# Variants of an antibody Fv against a gingipain propeptide domain-containing protein

The target is a gingipain propeptide domain-containing protein from Pseudomonadota.

Target sequence: MNRLLAASALLLGLAHAPYCSAEDLQKHPDVLSVEVRANGANRFDFDVTISSPYDTPQRYADGFRVSGTDGRNYGERKLLHDHATEQPFTRDLYDVDIPAGIRAVRVQARDQQYGYGGKTVEVALPGR

Starting Fv, with heavy and light chains each numbered sequentially: VH: QITLKESGPTLVKPTQTLTLTCTVSGFSLTDYDVHWIRQPPGKALEWLGVIYVSGGSDYNAAFMSRLTITKDNSKNQVVLTMNNMDPVDTATYYCARKADDLDGLGYWGQGTLVTVSS VL: DIQMTQSPSSLSASVGDRVTITCKASQDINGALAWYQQKPGKAPKLLIYDASRRHTGVPDRFSGSGYGTDFTFTISSLQPEDIATYFCQQYKTRTLTFGQGTKLEIK

Here is the predicted structure of the unmutated complex.
Amino acid sequence: MNRLLAASALLLGLAHAPYCSAEDLQKHPDVLSVEVRANGANRFDFDVTISSPYDTPQRYADGFRVSGTDGRNYGERKLLHDHATEQPFTRDLYDVDIPAGIRAVRVQARDQQYGYGGKTVEVALPGR
Amino acid sequence: QITLKESGPTLVKPTQTLTLTCTVSGFSLTDYDVHWIRQPPGKALEWLGVIYVSGGSDYNAAFMSRLTITKDNSKNQVVLTMNNMDPVDTATYYCARKADDLDGLGYWGQGTLVTVSS
Amino acid sequence: DIQMTQSPSSLSASVGDRVTITCKASQDINGALAWYQQKPGKAPKLLIYDASRRHTGVPDRFSGSGYGTDFTFTISSLQPEDIATYFCQQYKTRTLTFGQGTKLEIK
């Protein structure tokens, strides 16, 4: 954070303005929860809940992905505007094809500017 | 500009197979699922099925015995095939896609009316 | 499949009236509900998603509410251009289902 003058807690600044919260330091959306359901034949449906309270129309959470312990990307969903008034938000990704040898996957969200990062959720695949 | 456009025959005889093509532009079929919905004249919308990014598909149980949805990602085409057409299948057929940032269907084709009659 | 039951099936109202349409799901869909407007000869237009959020460009007079199984769509002050059929639709499951529609006329 380059707001060192605010971190210095100006003696009278405490009376004038609160300074930036932890959201000003957040560079990536956080995945809060994932609901996964088996869809048969190595296919899975995901409902992914994401928190990006820093969202603005100019910079926002713009996607999420489902990847395996083998490092492969099995699916991703693009998001094309901010969610400033919808925090946290849930979006689906259905019919993701995941090979039989994979027992768990990790879900990670993407920031438009800083890429993939933030808190991830690892979920066991039903029936695996 | 995101567009979807249905094309195919407008008149089909009973028992024939209907084939409709949805041609998409402004987005990739490797990024978005595409749905088929129909509407008999003066009646409710009926969801027929979806083809997923993965190439898998799901169908309304009422139609699954005679309905197939396929796609060709390189041609930007989604194809609906419905066997054994009957006069009750007369409807406007739409293809549709979710809006980018939500799960409602935000982009629809203009629709094509298919009449099934002898 | 989740059945969506709309009420009423049709209604007439005057310009400036408050119009309310309801939609009931046969099982809990949380907030996974959309409302569409369809004018004669046209494809449906998405108005409301997640039960209560207006889609981009939708006028403020359109609103939605509800959670679980019972949902309400409201036009706060009816305008002449609002003549249309309105549909609810659930997307809680991968098999999408629509309400039967409400035909709205100006009288």

All structures, and all gains or losses in binding, are computed predictions that no experiment has checked.

## Loops of the light and heavy chains

Trial 1 makes the light R53N replacement in CDR-L2, and the predicted effect is neutral relative to the starting design, which remains the reference. A long, positive side chain becomes a shorter, uncharged amide. Neither design has a reliably modelled position on the target, so their contacts cannot be compared.

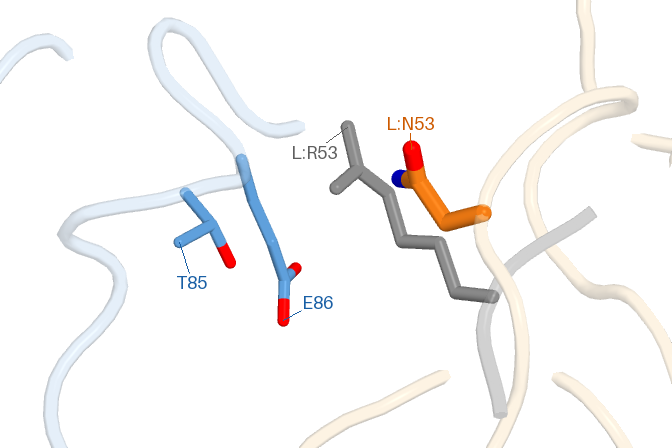
Light R53N is shown with target Thr85 and Glu86, with the old side chain in gray, the new one in orange and target residues in blue. The close-ups each come from a single predicted structure, whose polar contacts are dashed; a bond that most other predictions lack is treated as absent in the text.

Trial 2 combines heavy G56E in CDR-H2 with light D50N in CDR-L2, with a negative predicted effect. One replacement adds a carboxylate and the other removes one. The placement of the Fv is still uncertain, the loss cannot be assigned to either change, and both are discarded.

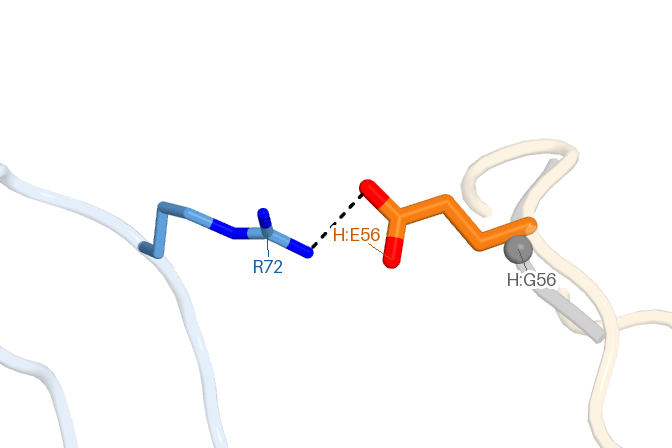
Heavy G56E is shown with target Arg72, with the old binder superimposed on the new pose.

For light R94N in CDR-L3, trial 3, the predicted effect is negative. The loop loses a positive charge and some reach, but no dependable contacts are available to explain the result. The reference keeps its arginine.

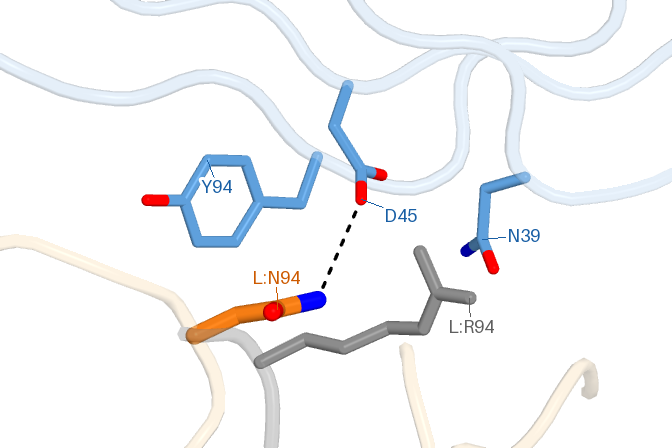
Light R94N is shown with target Asn39, Asp45 and Tyr94.

Trial 4, heavy D100S in CDR-H3, has a negative predicted effect. A small hydroxyl side chain takes the place of an acid, again without a trustworthy model of the complex to show why this matters. The starting design is still the reference.

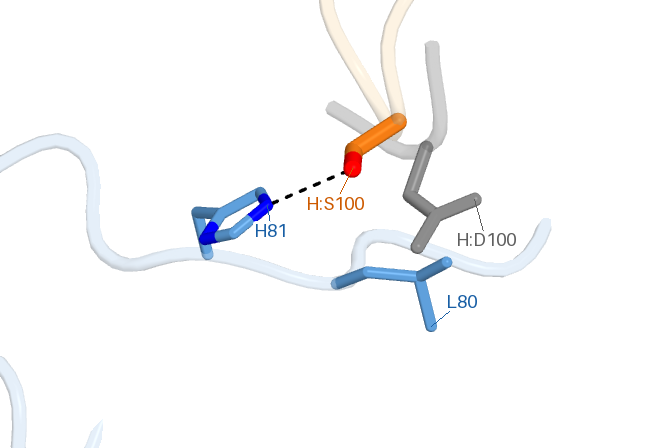
Heavy D100S is shown with target Leu80 and His81.

## The light chain and the target's strands

Trial 5 introduces light A32R in CDR-L1, and the predicted effect is strongly positive. With alanine here the Fv has no well-defined placement, whereas with arginine it has one. Light Arg32 forms a salt bridge with target Asp92, lies against target Thr90 and hydrogen-bonds to that threonine's backbone. Its length and charged guanidinium group probably let it hold this strand in ways that a methyl group cannot. This variant becomes the reference.

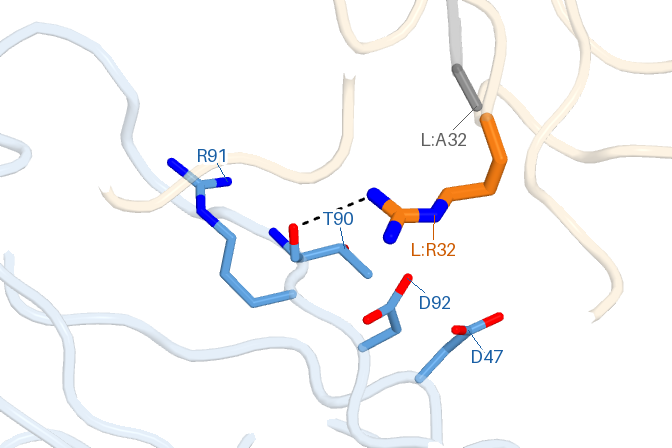
Light A32R is shown with target Asp47, Thr90, Arg91 and Asp92.

In trial 6, light D50A has a strongly negative predicted effect. In the reference, light Asp50 forms a salt bridge with target Arg91, although it also sits near the like-charged target Glu86. Alanine removes both interactions, and the complex is no longer modelled reliably. The salt bridge appears to be worth more than the repulsion costs, and the aspartate stays.

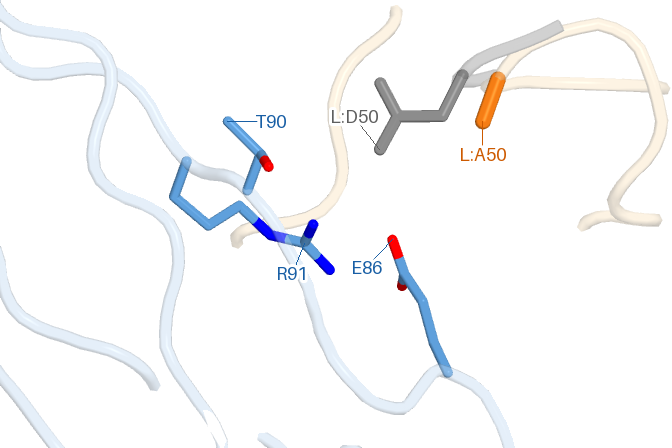
Light D50A is shown with target Glu86, Thr90 and Arg91.

Trial 7 reverses a charge in CDR-L3 with light K92E, and the predicted effect is strongly negative. Light Lys92 pairs with target Glu35 despite the nearby target Arg37, and its backbone hydrogen-bonds to target Arg37 and Tyr94. Glutamate loses these bonds and faces two acids, target Glu35 and Asp47.

Light Arg32 gains a salt bridge with target Asp47 but loses its hydrogen bond to target Thr90. The bond from light Asn30 to target Glu35 also goes, as does the packing of heavy Asp101 against target Leu80. Local repulsion plausibly disturbs the wider interface, and the replacement is dropped.

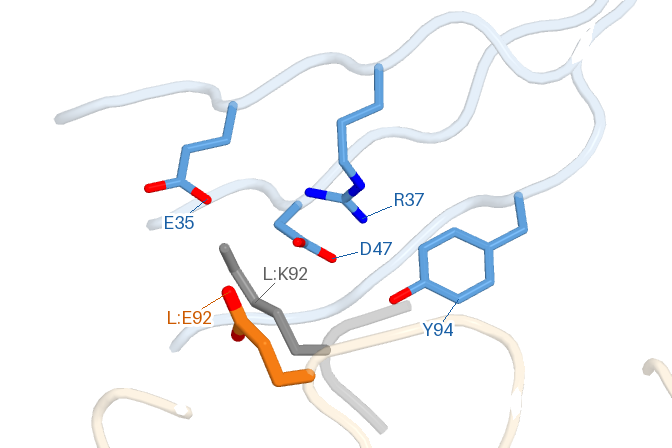
Light K92E is shown with target Glu35, Arg37, Asp47 and Tyr94.

## Around target Arg77, Arg91 and Asp92

The predicted effect of trial 8, heavy D103H in CDR-H3, is negative. Heavy Asp103 forms a salt bridge with target Arg77, rests against target Arg91 and Asp92, and hydrogen-bonds to the backbone of the latter despite their shared charge. Histidine keeps none of this and only grazes target Glu86.

The Fv shifts, bringing heavy Tyr32 against target Leu80 and letting heavy Asp100 bond to target His81. Heavy Lys98 escapes the like charge of target Arg77, but heavy Asp33 approaches target Asp92, and heavy Asp101 leaves target Leu79 and Leu80. The new contacts apparently fail to repay the lost ones, and the reference is unchanged.

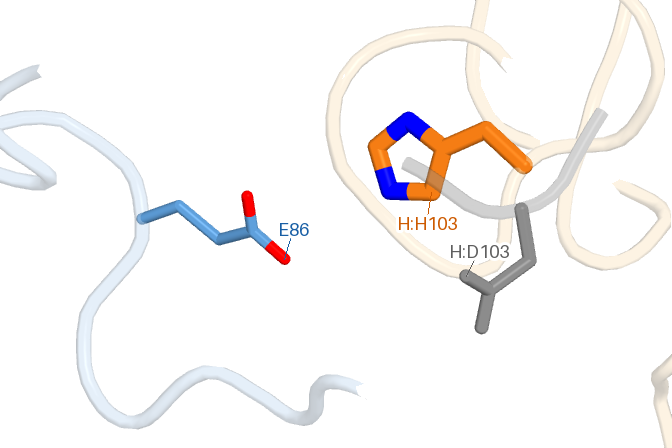
Heavy D103H is shown with target Glu86, with the old binder superimposed on the new pose.

Trial 9 tests heavy K98N, also in CDR-H3, with a strongly negative predicted effect. The lysine lies near target Arg77 but forms a salt bridge with target Asp92. With the shorter, neutral asparagine, the Fv has no dependable placement, which suggests that the bridge outweighs the neighbouring repulsion. Lysine is retained.

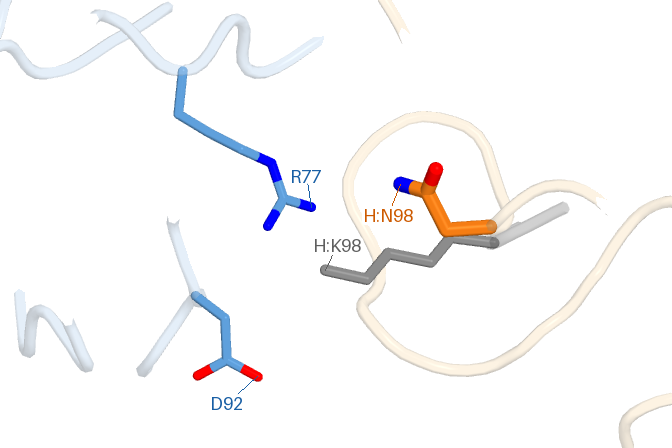
Heavy K98N is shown with target Arg77 and Asp92.

For heavy D103R, trial 10, the predicted effect is strongly negative. The acid that pairs with target Arg77 gives way to a bulky cation, in a site also bordered by target Arg91. Repulsion and crowding are likely causes, although the model is too uncertain to show new contacts. The variant is set aside.

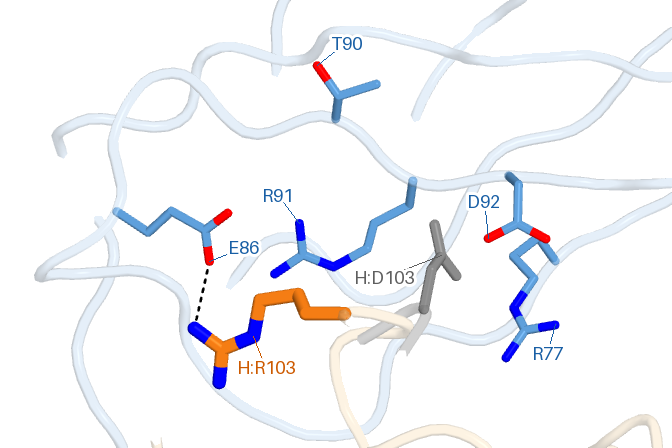
Heavy D103R is shown with target Arg77, Glu86, Thr90, Arg91 and Asp92.

Trial 11, heavy D103K, has a strongly negative predicted effect as well. Lysine likewise removes the partner of target Arg77 and leaves the complex poorly defined. Both cations fare worse than the mostly neutral histidine, consistent with a site that prefers a negative charge. Heavy Asp103 remains.

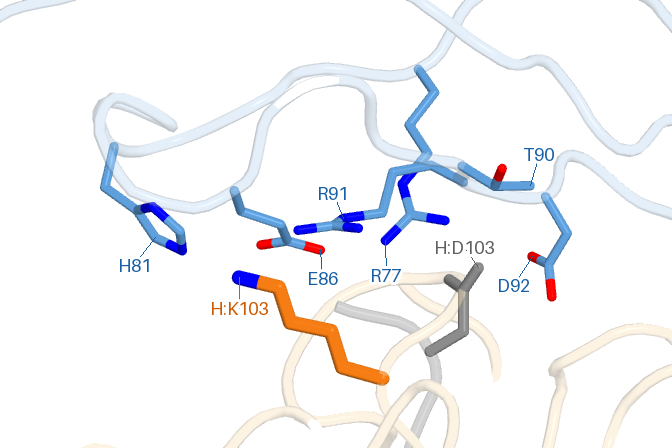
Heavy D103K is shown with target Arg77, His81, Glu86, Thr90, Arg91 and Asp92, with the variant superimposed on the earlier design's pose.

Trial 12 makes the light D50I replacement, and the predicted effect is strongly negative. Isoleucine cannot reproduce the aspartate's salt bridge with target Arg91, and no reliable binding arrangement emerges. Small and large nonpolar side chains both do poorly here, which points to the missing carboxylate more than to size. The reference stands.

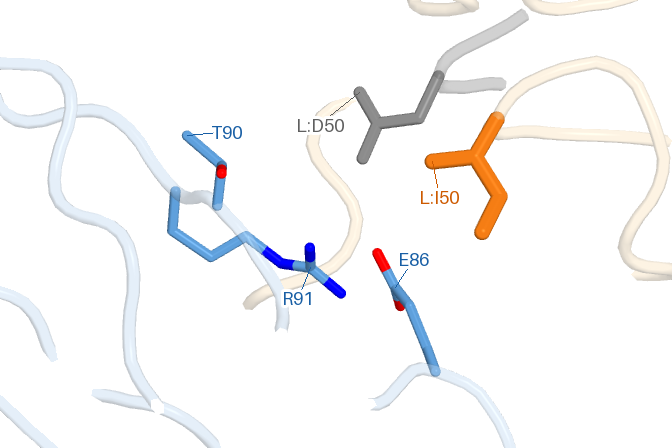
Light D50I is shown with target Glu86, Thr90 and Arg91.

Trial 13 pairs heavy K98R with light R32K, and their joint predicted effect is strongly negative. Both positions keep their charge, yet both lose their salt bridges with target Asp92. Heavy Arg98 presses against the like-charged target Arg77, while light Lys32 only brushes target Thr90 and makes no bond to its backbone.

Heavy Asp31 gains contact with target Lys78, and light Arg53 pairs with target Glu86. However, heavy Asp101 loses its packing against target Leu80, as does heavy Asp103 against target Arg91 and Asp92. Side-chain shape evidently matters alongside charge, though the share of each replacement is unknown. Neither is kept.

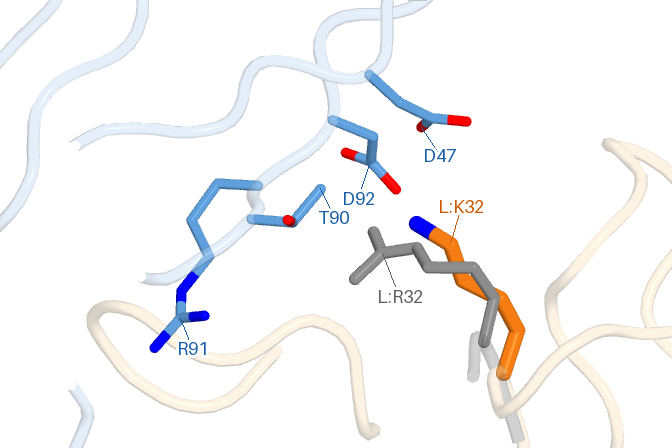
Light R32K is shown with target Asp47, Thr90, Arg91 and Asp92.

## The heavy chain at target Asp95 and the His81 loop

In trial 14, heavy G56R in CDR-H2 has a positive predicted effect. Glycine makes only glancing contact with target Arg43 and Asp95. Arginine forms a salt bridge with target Asp95, hydrogen-bonds to its backbone and lies along target Arg43 despite their like charges.

Elsewhere, heavy Asp101 gains a hydrogen bond to target His81, heavy Leu102 loses its backbone bond to target Arg77, and heavy Asp58 comes near the like-charged target Asp95. The arginine's added contacts probably outweigh these costs. The new reference carries light A32R and heavy G56R.

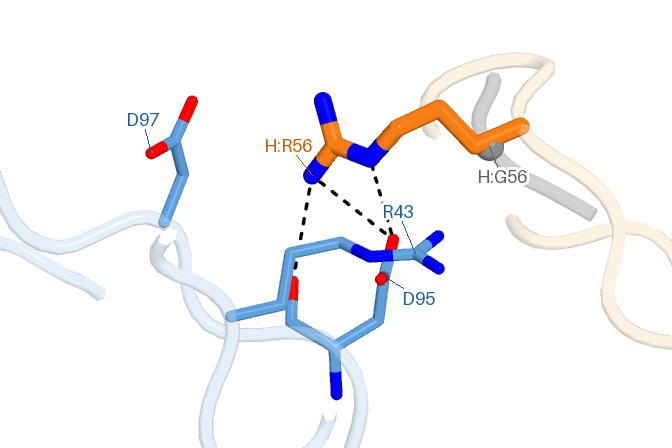
Heavy G56R is shown with target Arg43, Asp95 and Asp97.

Trial 15 places heavy D101I in CDR-H3, with a strongly negative predicted effect. The aspartate nestles against target Leu79, Leu80 and His81. It hydrogen-bonds to target His81, His83 and the backbone of Leu80, and forms a salt bridge with target Arg91.

Isoleucine still touches target Leu80 and His81 and keeps a backbone bond to target Arg91, but all the polar side-chain contacts vanish. Heavy Asp58 also loses its bond to target Asn39. Despite its leucines, this site seems to require a polar partner, and the aspartate is retained.

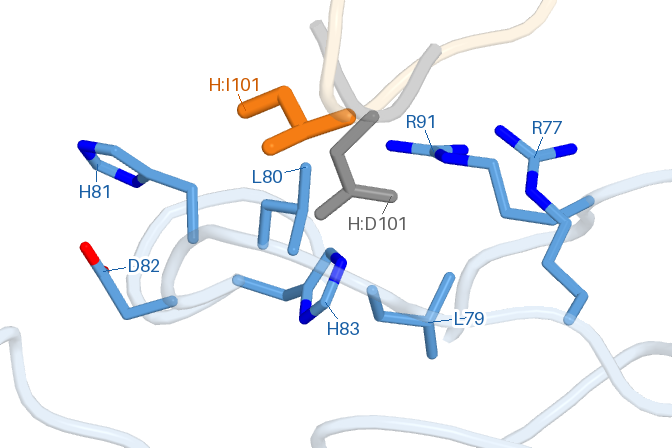
Heavy D101I is shown with target Arg77, Leu79, Leu80, His81, Asp82, His83 and Arg91.

## The light chain at target Glu86 and Tyr94

Trial 16 combines light R53N with light R94H, and the predicted effect is positive. Light Asn53 rests against target Glu86, as the arginine does in the reference. Light Arg94 hydrogen-bonds to target Asn39 and lies against both it and target Tyr94. Histidine keeps the tyrosine contact and bonds to target Asp45 instead. Heavy Asp58 is also no longer close to the charge of target Asp95.

The exchanged hydrogen bond and eased repulsion may explain the gain. Light R53N alone is neutral in trial 1, but that background is different and poorly defined, so the credit belongs to the pair. Both replacements are carried forward.

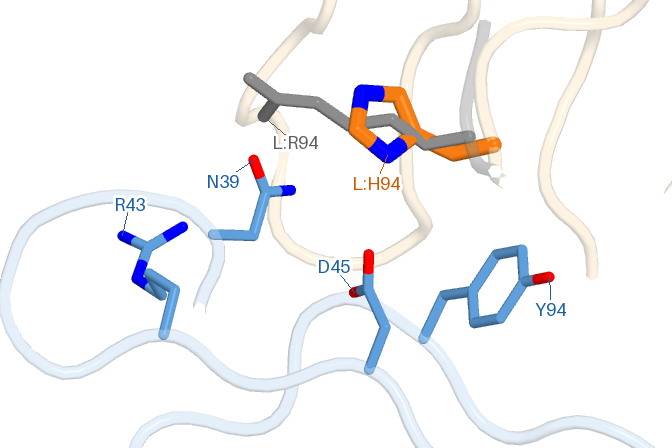
Light R94H is shown with target Asn39, Arg43, Asp45 and Tyr94.

## The whole interface

The trial 16 variant ranks highest in the series, carrying heavy G56R and light A32R, R53N and R94H. Their combined predicted effect relative to the start is strongly positive, and the interface is modelled with confidence.

Final Fv sequence: VH: QITLKESGPTLVKPTQTLTLTCTVSGFSLTDYDVHWIRQPPGKALEWLGVIYVSGRSDYNAAFMSRLTITKDNSKNQVVLTMNNMDPVDTATYYCARKADDLDGLGYWGQGTLVTVSS VL: DIQMTQSPSSLSASVGDRVTITCKASQDINGRLAWYQQKPGKAPKLLIYDASNRHTGVPDRFSGSGYGTDFTFTISSLQPEDIATYFCQQYKTHTLTFGQGTKLEIK

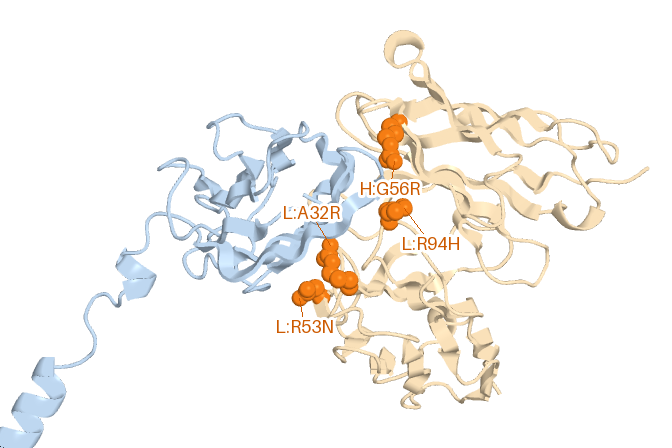
The final complex is shown with the target in pale blue, the binder in pale orange and the side chains that differ from the start as orange spheres.

The predictions favor a binder that answers this target's mixed charges one by one. Arginine at light 32, the source of the largest predicted gain, joins lysine at heavy 98 in pairing with target Asp92. Lysine at light 92 meets target Glu35, and arginine at heavy 56 meets target Asp95. Aspartates suit the basic residues, with light 50 and heavy 101 facing target Arg91 and heavy 103 facing target Arg77. Heavy Asp101 also supplies hydrogen bonds to the target's His81 loop. Asparagine at light 53 and histidine at light 94 are favored together over two arginines.

The predictions disfavor nonpolar side chains at light 50 or heavy 101, a cation or histidine at heavy 103, an acid at light 92 and a short neutral amide at heavy 98. Swapping lysine and arginine between the two partners of target Asp92 is also costly. A nearby like charge is a poor reason to remove a residue that already forms a salt bridge, since every such replacement tried here lowers predicted binding.